Student: What is the target, and where does the binder sit?

Tutor: It is the Rieske iron-sulfur subunit of a Micrococcales cytochrome bc1 complex. The binder, an antibody Fv, sits against cysteine- and histidine-containing loops and their neighbouring strands. All structures and binding effects here are computed, not measured.

Student: The target sequence is: MATQPSRRTLLQVAGTVGAAAATTGALAGCGGSSAAPAQTTSAAGSALKAADIPVGGGKVVGQVVVTQPTAGTFKAFSAVCTHEGCLVSKIESAKITCTCHGSVFDAATGAVVSGPAKGPLAAKTVTVSGDSLTLS

The starting heavy chain (HC) and light chain (LC) are: VH: EVHLVESGGALVKPGGSLKLSCAASGFTFSDYLMSWVRQTPDKRLEWVATILQDGSDKYYPDSVKGQFTISRDNAKNTLYLQMSSLKSEDTAMYYCSIQLSFRKAYWGQGTSVTVSS VL: DVLMTQTPLSLPVSLGDQASISCKSSQSLLNGNGNNFLEWYLQKPGQSPKLLVYKASKRFSGVPDRFSGSGSGTDFTLKISRVEAEDLGTYYCFQRLSPPPAFGGGTKLEIK

Predicted starting complex, target first:
Amino acid sequence: MATQPSRRTLLQVAGTVGAAAATTGALAGCGGSSAAPAQTTSAAGSALKAADIPVGGGKVVGQVVVTQPTAGTFKAFSAVCTHEGCLVSKIESAKITCTCHGSVFDAATGAVVSGPAKGPLAAKTVTVSGDSLTLS
Amino acid sequence: EVHLVESGGALVKPGGSLKLSCAASGFTFSDYLMSWVRQTPDKRLEWVATILQDGSDKYYPDSVKGQFTISRDNAKNTLYLQMSSLKSEDTAMYYCSIQLSFRKAYWGQGTSVTVSS
Amino acid sequence: DVLMTQTPLSLPVSLGDQASISCKSSQSLLNGNGNNFLEWYLQKPGQSPKLLVYKASKRFSGVPDRFSGSGSGTDFTLKISRVEAEDLGTYYCFQRLSPPPAFGGGTKLEIK
Repeated sequence: MATQPSRRTLLQVAGTVGAAAATTGALAGCGGSSAAPAQTTSAAGSALKAADIPVGGGKVVGQVVVTQPTAGTFKAFSAVCTHEGCLVSKIESAKITCTCHGSVFDAATGAVVSGPAKGPLAAKTVTVSGDSLTLS
Repeated sequence: EVHLVESGGALVKPGGSLKLSCAASGFTFSDYLMSWVRQTPDKRLEWVATILQDGSDKYYPDSVKGQFTISRDNAKNTLYLQMSSLKSEDTAMYYCSIQLSFRKAYWGQGTSVTVSS
Repeated sequence: DVLMTQTPLSLPVSLGDQASISCKSSQSLLNGNGNNFLEWYLQKPGQSPKLLVYKASKRFSGVPDRFSGSGSGTDFTLKISRVEAEDLGTYYCFQRLSPPPAFGGGTKLEIK
């Protein structure tokens, strides 16, 4: 029974402007670059501010994880762990951790750091607009 | 082939301390997170600690935070639970557990802790 | 935290009866890939819990087909089509989609 603690795993503010890493990818293929009808994350993106993402950390919004691996640089990935589909829950110091089975991913690239997951987190797009972040 | 054997359970008085061990074999121990789960006499199951593969991150519910410390020795393939300030509510069967995947979930047979005056 | 509520807490049956156990979660256990992250365990007397069903409906290896899991989102059911003596014990639902992981309170399946 490998499991996560009860602590709230989020939220510190360290706002800086950054470039969006633009990639799309769904596990089922087609990653929407446009505001597709399945754009349920657009409401989450409109509420998301750059200051909500700690430098060296990140935040899970719905089924997307947004990271700021270095100040002013924002990345987004699917929060769906490639091992067995749990949501990632801890983002710290350049690492994204899925605490279901302990898979660890690189917060800048989404690449696997340690298993049991074998494939990277699918890339998503984050766009910086002023002090706000938009997920697409 | 996965084998988990808990030990160290005992009868202790309130306020006492106890260290549990879980010897593991049949998998690459350092690749996986490990947990302790307890079962109280009324048969309720409660997660009580998790430790990541490298031992750096540890997680506890509020009910045991500050009282229990999970640790691991990856060179010895052994998981530990240090319990202090024990209370009657800590009486339980303590299991170590691992899930390599959803289809490969394993529990030891447990070690019994009784806290009684 | 996700609260898991099992009903009933005690389920007396005669051998050969159908049995049905409910589990409700305070949050959806459905991920973006359409999988429900709900497990069912059986603990027989004197044993540690053993996995019966994972992802709400998939039987673990060696589990008889008289066991079936169903449900989605927040409402889940474990059914036993014809209870046998080896099925007696305590059943737990368990979620691991959203930390911290959580068990239901258990359902004791016992002879009337």

Numbering runs sequentially along each chain, and each mutant is compared with the reference, the best design so far. Consider HC S35T with HC T50Q. Do they raise, lower or preserve binding?

Tutor: They are predicted to preserve it, so the reference stays. HC 35 makes no lasting contact as serine or threonine, and the longer HC Q50 only grazes target T99.

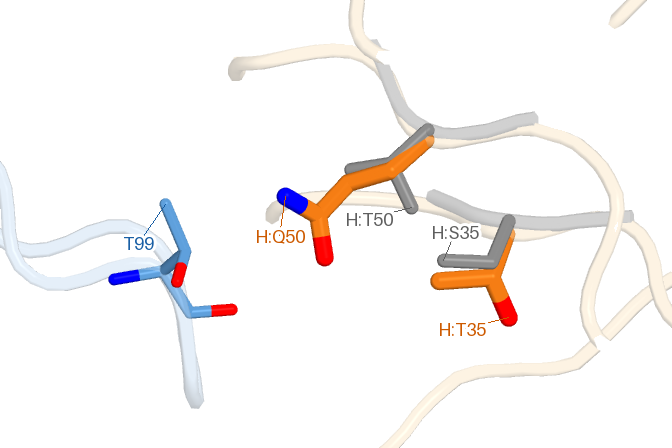
HC T50Q and S35T near target T99, with old side chains gray, new ones orange and target residues blue. Only one of the repeated predictions is pictured each time, with dashes for its possible hydrogen bonds; a bond that most other predictions lack is treated as absent in the text.

Student: What is the expected effect of HC D31S with HC L52Y?

Tutor: Essentially none, and neither is kept. HC 31 brushes target G115 before and after, adding a light touch on P116. The tyrosine keeps leucine's contact with target T97 and reaches G102, without evident benefit.

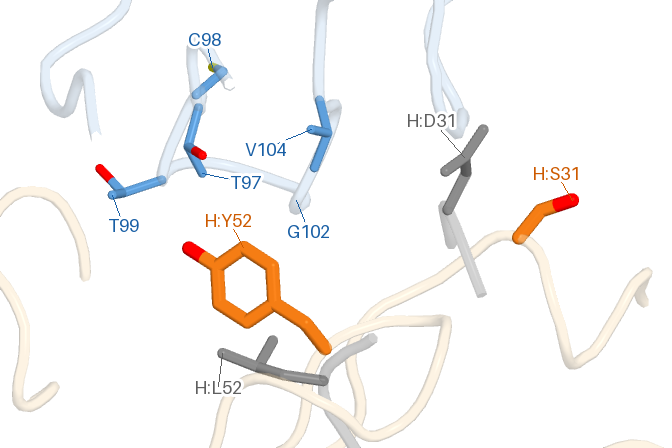
HC L52Y and D31S with target T97, T99 and G102.

Student: Could HC D57N with LC P99D give a tighter hold?

Tutor: Yes, a tighter hold is predicted, and this becomes the reference. HC 57 trades a salt bridge with target K90 for a hydrogen bond to E92, which HC Y59 now bonds too. At LC 99, proline simply rests against target S89, whereas aspartate hydrogen-bonds to S89 and T99. Polar partners seem to suit this patch, though neither change can be credited alone.

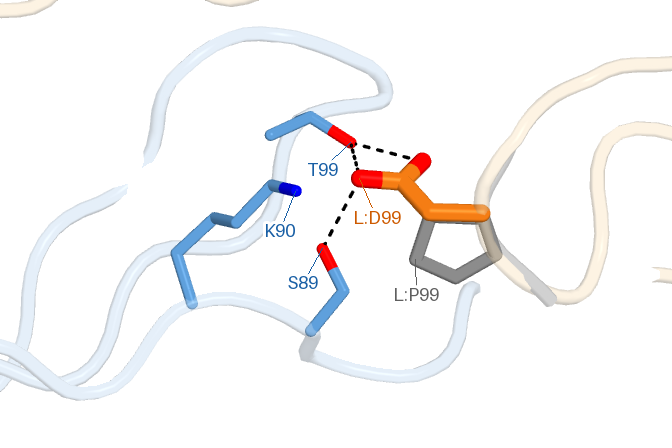
LC P99D with target S89, K90 and T99.

Student: Would you expect LC F37L to help engagement?

Tutor: Yes, it should help greatly, and it is carried forward. Phenylalanine lies against target E84, G85 and C86, while leucine keeps G85 and C86. The binder resettles, and HC Q53 gains a hydrogen bond to the target H101 backbone. Perhaps the ring crowds this loop, and a smaller side chain seats better.

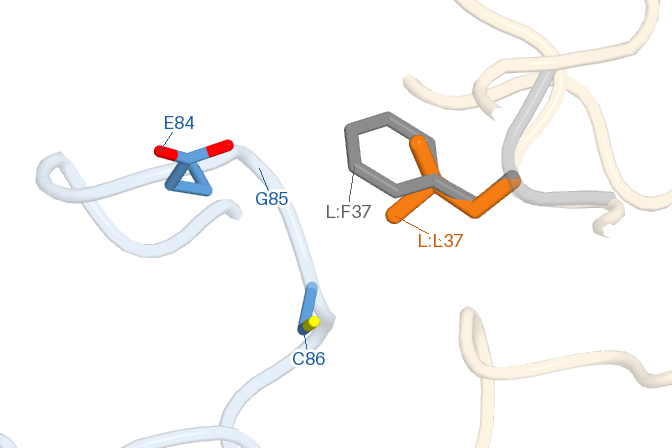
LC F37L with target E84, G85 and C86.

Student: Consider HC L33Q with HC F102I. Which way does binding go?

Tutor: Down, by prediction, so both are dropped. HC L33 covers target T99, H101 and G102, and glutamine adds backbone hydrogen bonds to T99, C100 and G102. But HC I102 retains only target E84, losing phenylalanine's contacts with C86 and H101, and the binder sits differently. Either change could be responsible.

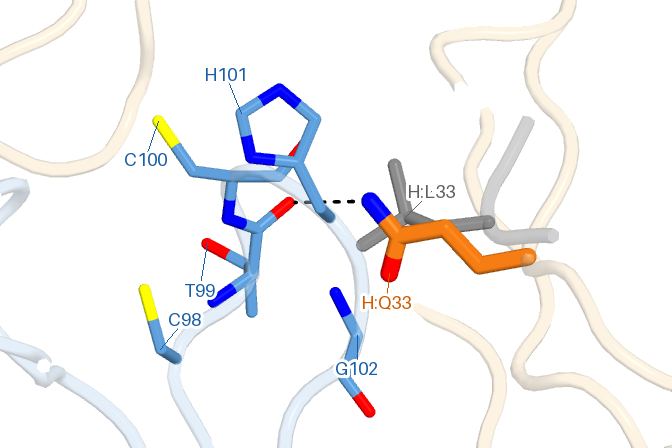
HC L33Q with target T99, C100, H101 and G102.

Student: What is expected from HC Q99D and F102S with LC G32T and L97F?

Tutor: Enhanced binding is expected, making this the reference. HC D99 adds a hydrogen bond to target H101, which glutamine only leans on. HC S102 replaces the ring's broad contact with a hydrogen bond to target E84, and LC K55 gains a salt bridge to that glutamate. LC T32 keeps its backbone bond to target Q63 and now nestles against it, while LC F97 extends from target L87 to C86. Polar partners plausibly suit H101 and E84, but the credit belongs to the group.

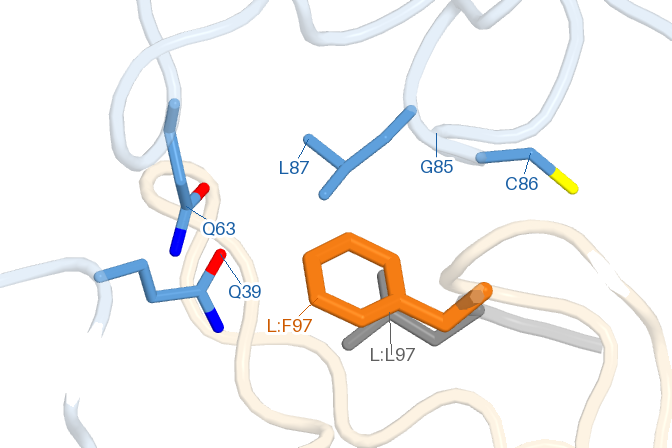
LC L97F with target G85, C86 and L87.

Student: Could reverting with LC F97L tighten the hold?

Tutor: No, the modelled hold stays similar, and the reference keeps phenylalanine. Leucine loses target C86 but still touches L87 and keeps the backbone-to-backbone bond with it. The ring therefore seems unnecessary for the preceding gain.

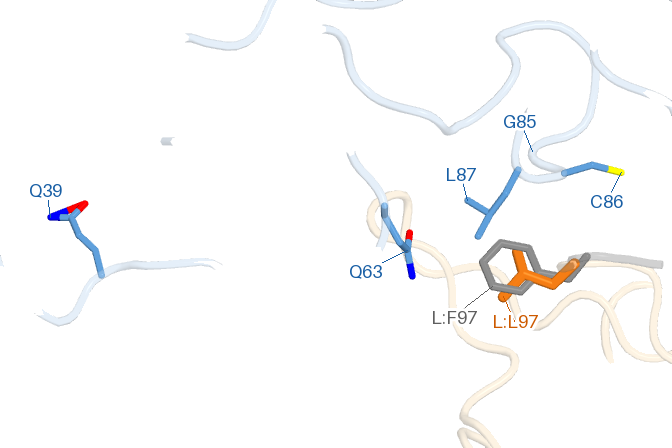
LC F97L with target C86 and L87.

Student: Would HC Q53R help engagement?

Tutor: No, predicted engagement seems unaffected, so glutamine stays. Its hydrogen bond to the target H101 backbone gives way to one from arginine to the G115 backbone, apparently an even trade.

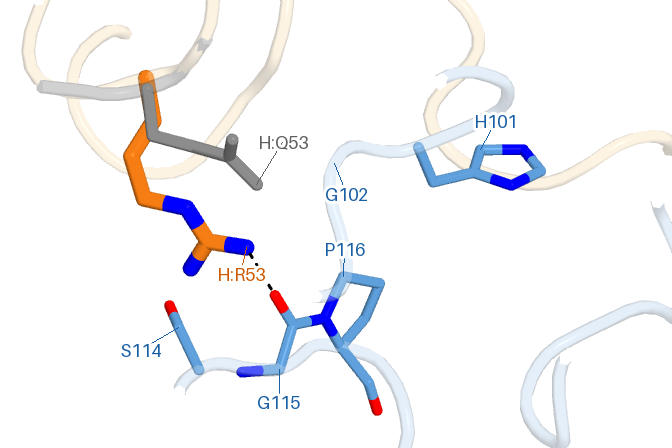
HC Q53R with target H101, G102 and G115.

Student: Consider LC R96H. Does it raise, lower or preserve binding?

Tutor: It preserves predicted binding and is not adopted. Both side chains meet target C100. Histidine also reaches Q4 and hydrogen-bonds to T99, so extra contacts need not mean a better design.

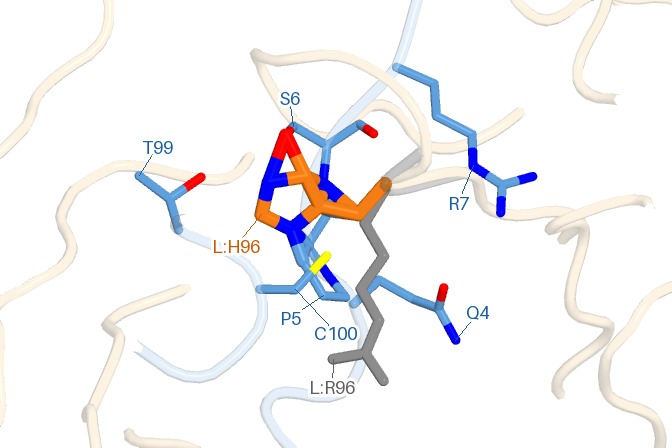
LC R96H with target Q4, T99 and C100.

Student: What effect is expected from HC S102R?

Tutor: Little or none, and serine stays. Its hydrogen bond to target E84 disappears, and arginine finds no lasting partner despite its complementary charge. The binder adopts another orientation, and the contacts don't explain why this costs nothing.

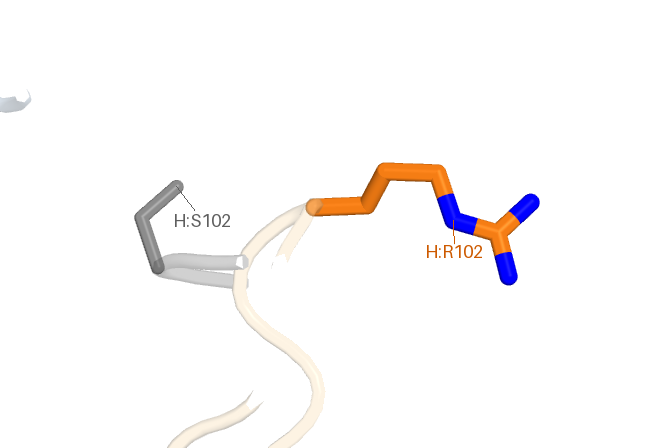
HC S102R, with no target residue near enough to draw.

Student: Could HC Y59R with LC F94G, R96L and D99E give a tighter hold?

Tutor: No, a looser one is predicted, and all are discarded. HC R59 loses tyrosine's bond to target E92 and brings a positive charge beside K90. LC E99 still bonds target S89 and T99 but lacks the salt bridge that aspartate makes with K90 in the reference. LC L96 only skims target C100, and LC 94 has no lasting contact either way. The binder is reoriented, and the poorer charge pairing around K90 may contribute.

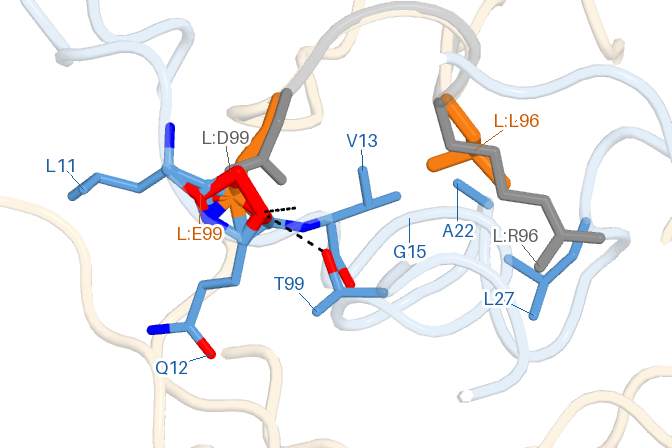
LC R96L and D99E with target V13, T99 and other nearby residues.

Student: Would HC L33Y, S97D and S102D with LC S28R help?

Tutor: No, they should hinder engagement, so the reference stands. HC Y33 bonds the target C100 backbone but gives up T99 and G102. HC D102 loses serine's bond to target E84, a fellow acid that may repel it. HC 97 stays out of contact, and LC R28 just brushes target P37. HC N57 and Y59 also lose their bonds to target E92, so there are several suspects.

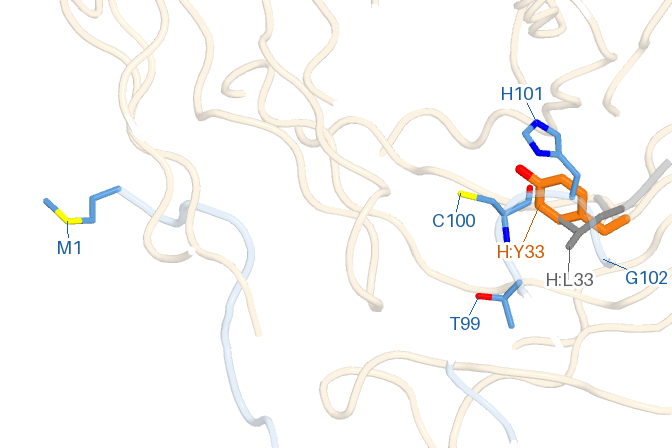
HC L33Y with target T99, C100, H101 and G102.

Student: Consider HC D99K with LC T32S, R96P and D99L. What happens to binding?

Tutor: It is predicted to fall, and none is kept. HC K99 loses aspartate's hydrogen bond to target H101 and hardly reaches it. LC L99 still meets target S89 but cannot bond K90 or T99. LC S32 keeps only the backbone bond to target Q63, and LC P96 has just a faint touch on C86 and C100. Losing both aspartates may matter, though neither loss is isolated.

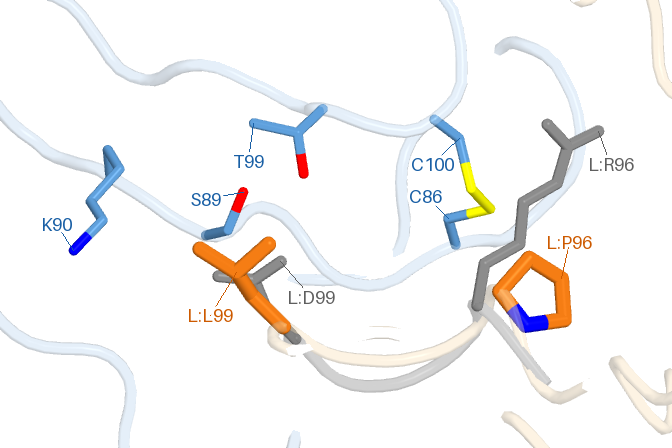
LC D99L and R96P with target C86, S89, K90, T99 and C100.

Student: What is the expected effect of HC S35D and R103L with LC L37V and D99Y?

Tutor: No real change is expected, so the reference remains. Neither HC position engages the target, and LC V37 has less contact with target G85 and C86 than leucine. LC Y99 replaces aspartate's polar bonds by lying across target S89, K90 and T99. LC R96 gains a bond to the target T99 backbone, while HC S102 loses its bond to E84. Gains may offset losses, and LC 99 evidently need not be acidic in this combination.

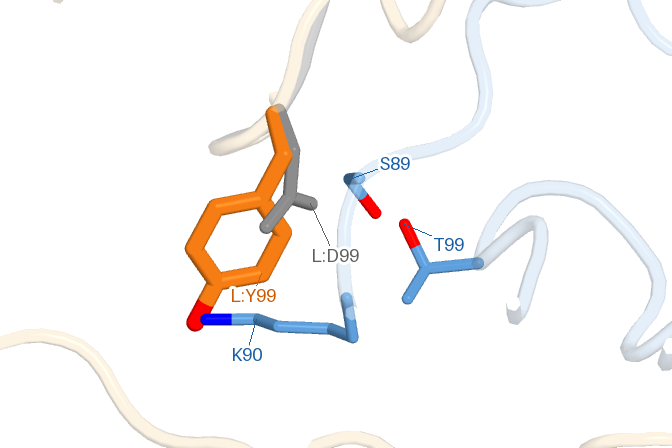
LC D99Y with target S89, K90 and T99.

Student: Could HC S97N tighten the hold?

Tutor: No, the predicted hold is similar, and serine stays. Neither residue has a lasting target contact. The binder moves and LC K55 loses its salt bridge to target E84, which suggests that bridge is dispensable.

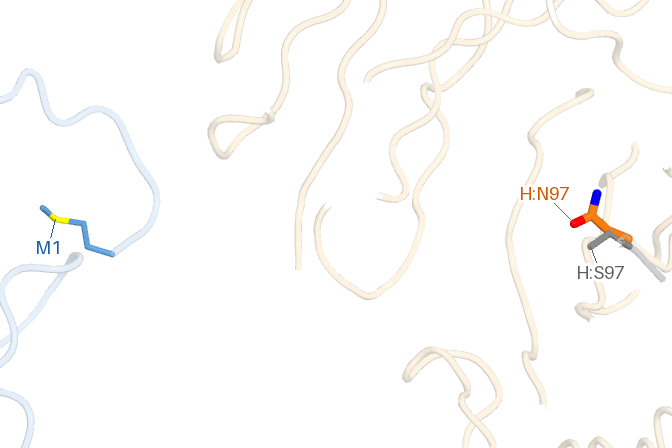
HC S97N with target M1.

Student: Which design is best overall?

Tutor: The one carrying HC D57N, Q99D and F102S with LC G32T, F37L, L97F and P99D. Its interface is modelled with confidence, and it is predicted to bind far better than the start: VH: EVHLVESGGALVKPGGSLKLSCAASGFTFSDYLMSWVRQTPDKRLEWVATILQDGSNKYYPDSVKGQFTISRDNAKNTLYLQMSSLKSEDTAMYYCSIDLSSRKAYWGQGTSVTVSS VL: DVLMTQTPLSLPVSLGDQASISCKSSQSLLNTNGNNLLEWYLQKPGQSPKLLVYKASKRFSGVPDRFSGSGSGTDFTLKISRVEAEDLGTYYCFQRFSDPPAFGGGTKLEIK

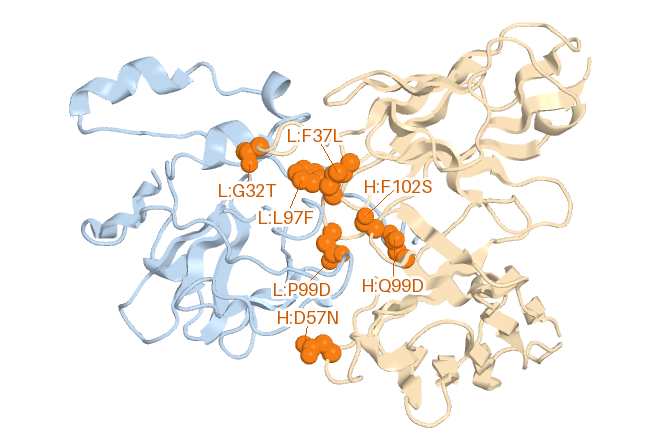
The final complex, with the target pale blue, the binder pale orange and changed side chains as orange spheres.

Student: What does this target want from a binder?

Tutor: Most clearly, the predictions favor leucine over phenylalanine at LC 37, against target G85 and C86. On evidence from combined changes, they favor HC L33 and D99 around target H101, HC N57 and Y59 bonding target E92, and LC T32 beside target Q63. LC 99 suits aspartate facing target S89, K90 and T99, though tyrosine may serve.

There is latitude elsewhere: leucine or phenylalanine at LC 97 against target L87, glutamine or arginine at HC 53, arginine or histidine at LC 96, and serine or arginine at HC 102.

The predictions discourage a positive charge beside target K90, an acid facing target E84, glutamine or tyrosine at HC 33, and lysine at HC 99. Each appears only alongside other changes, so these are cautions rather than rules.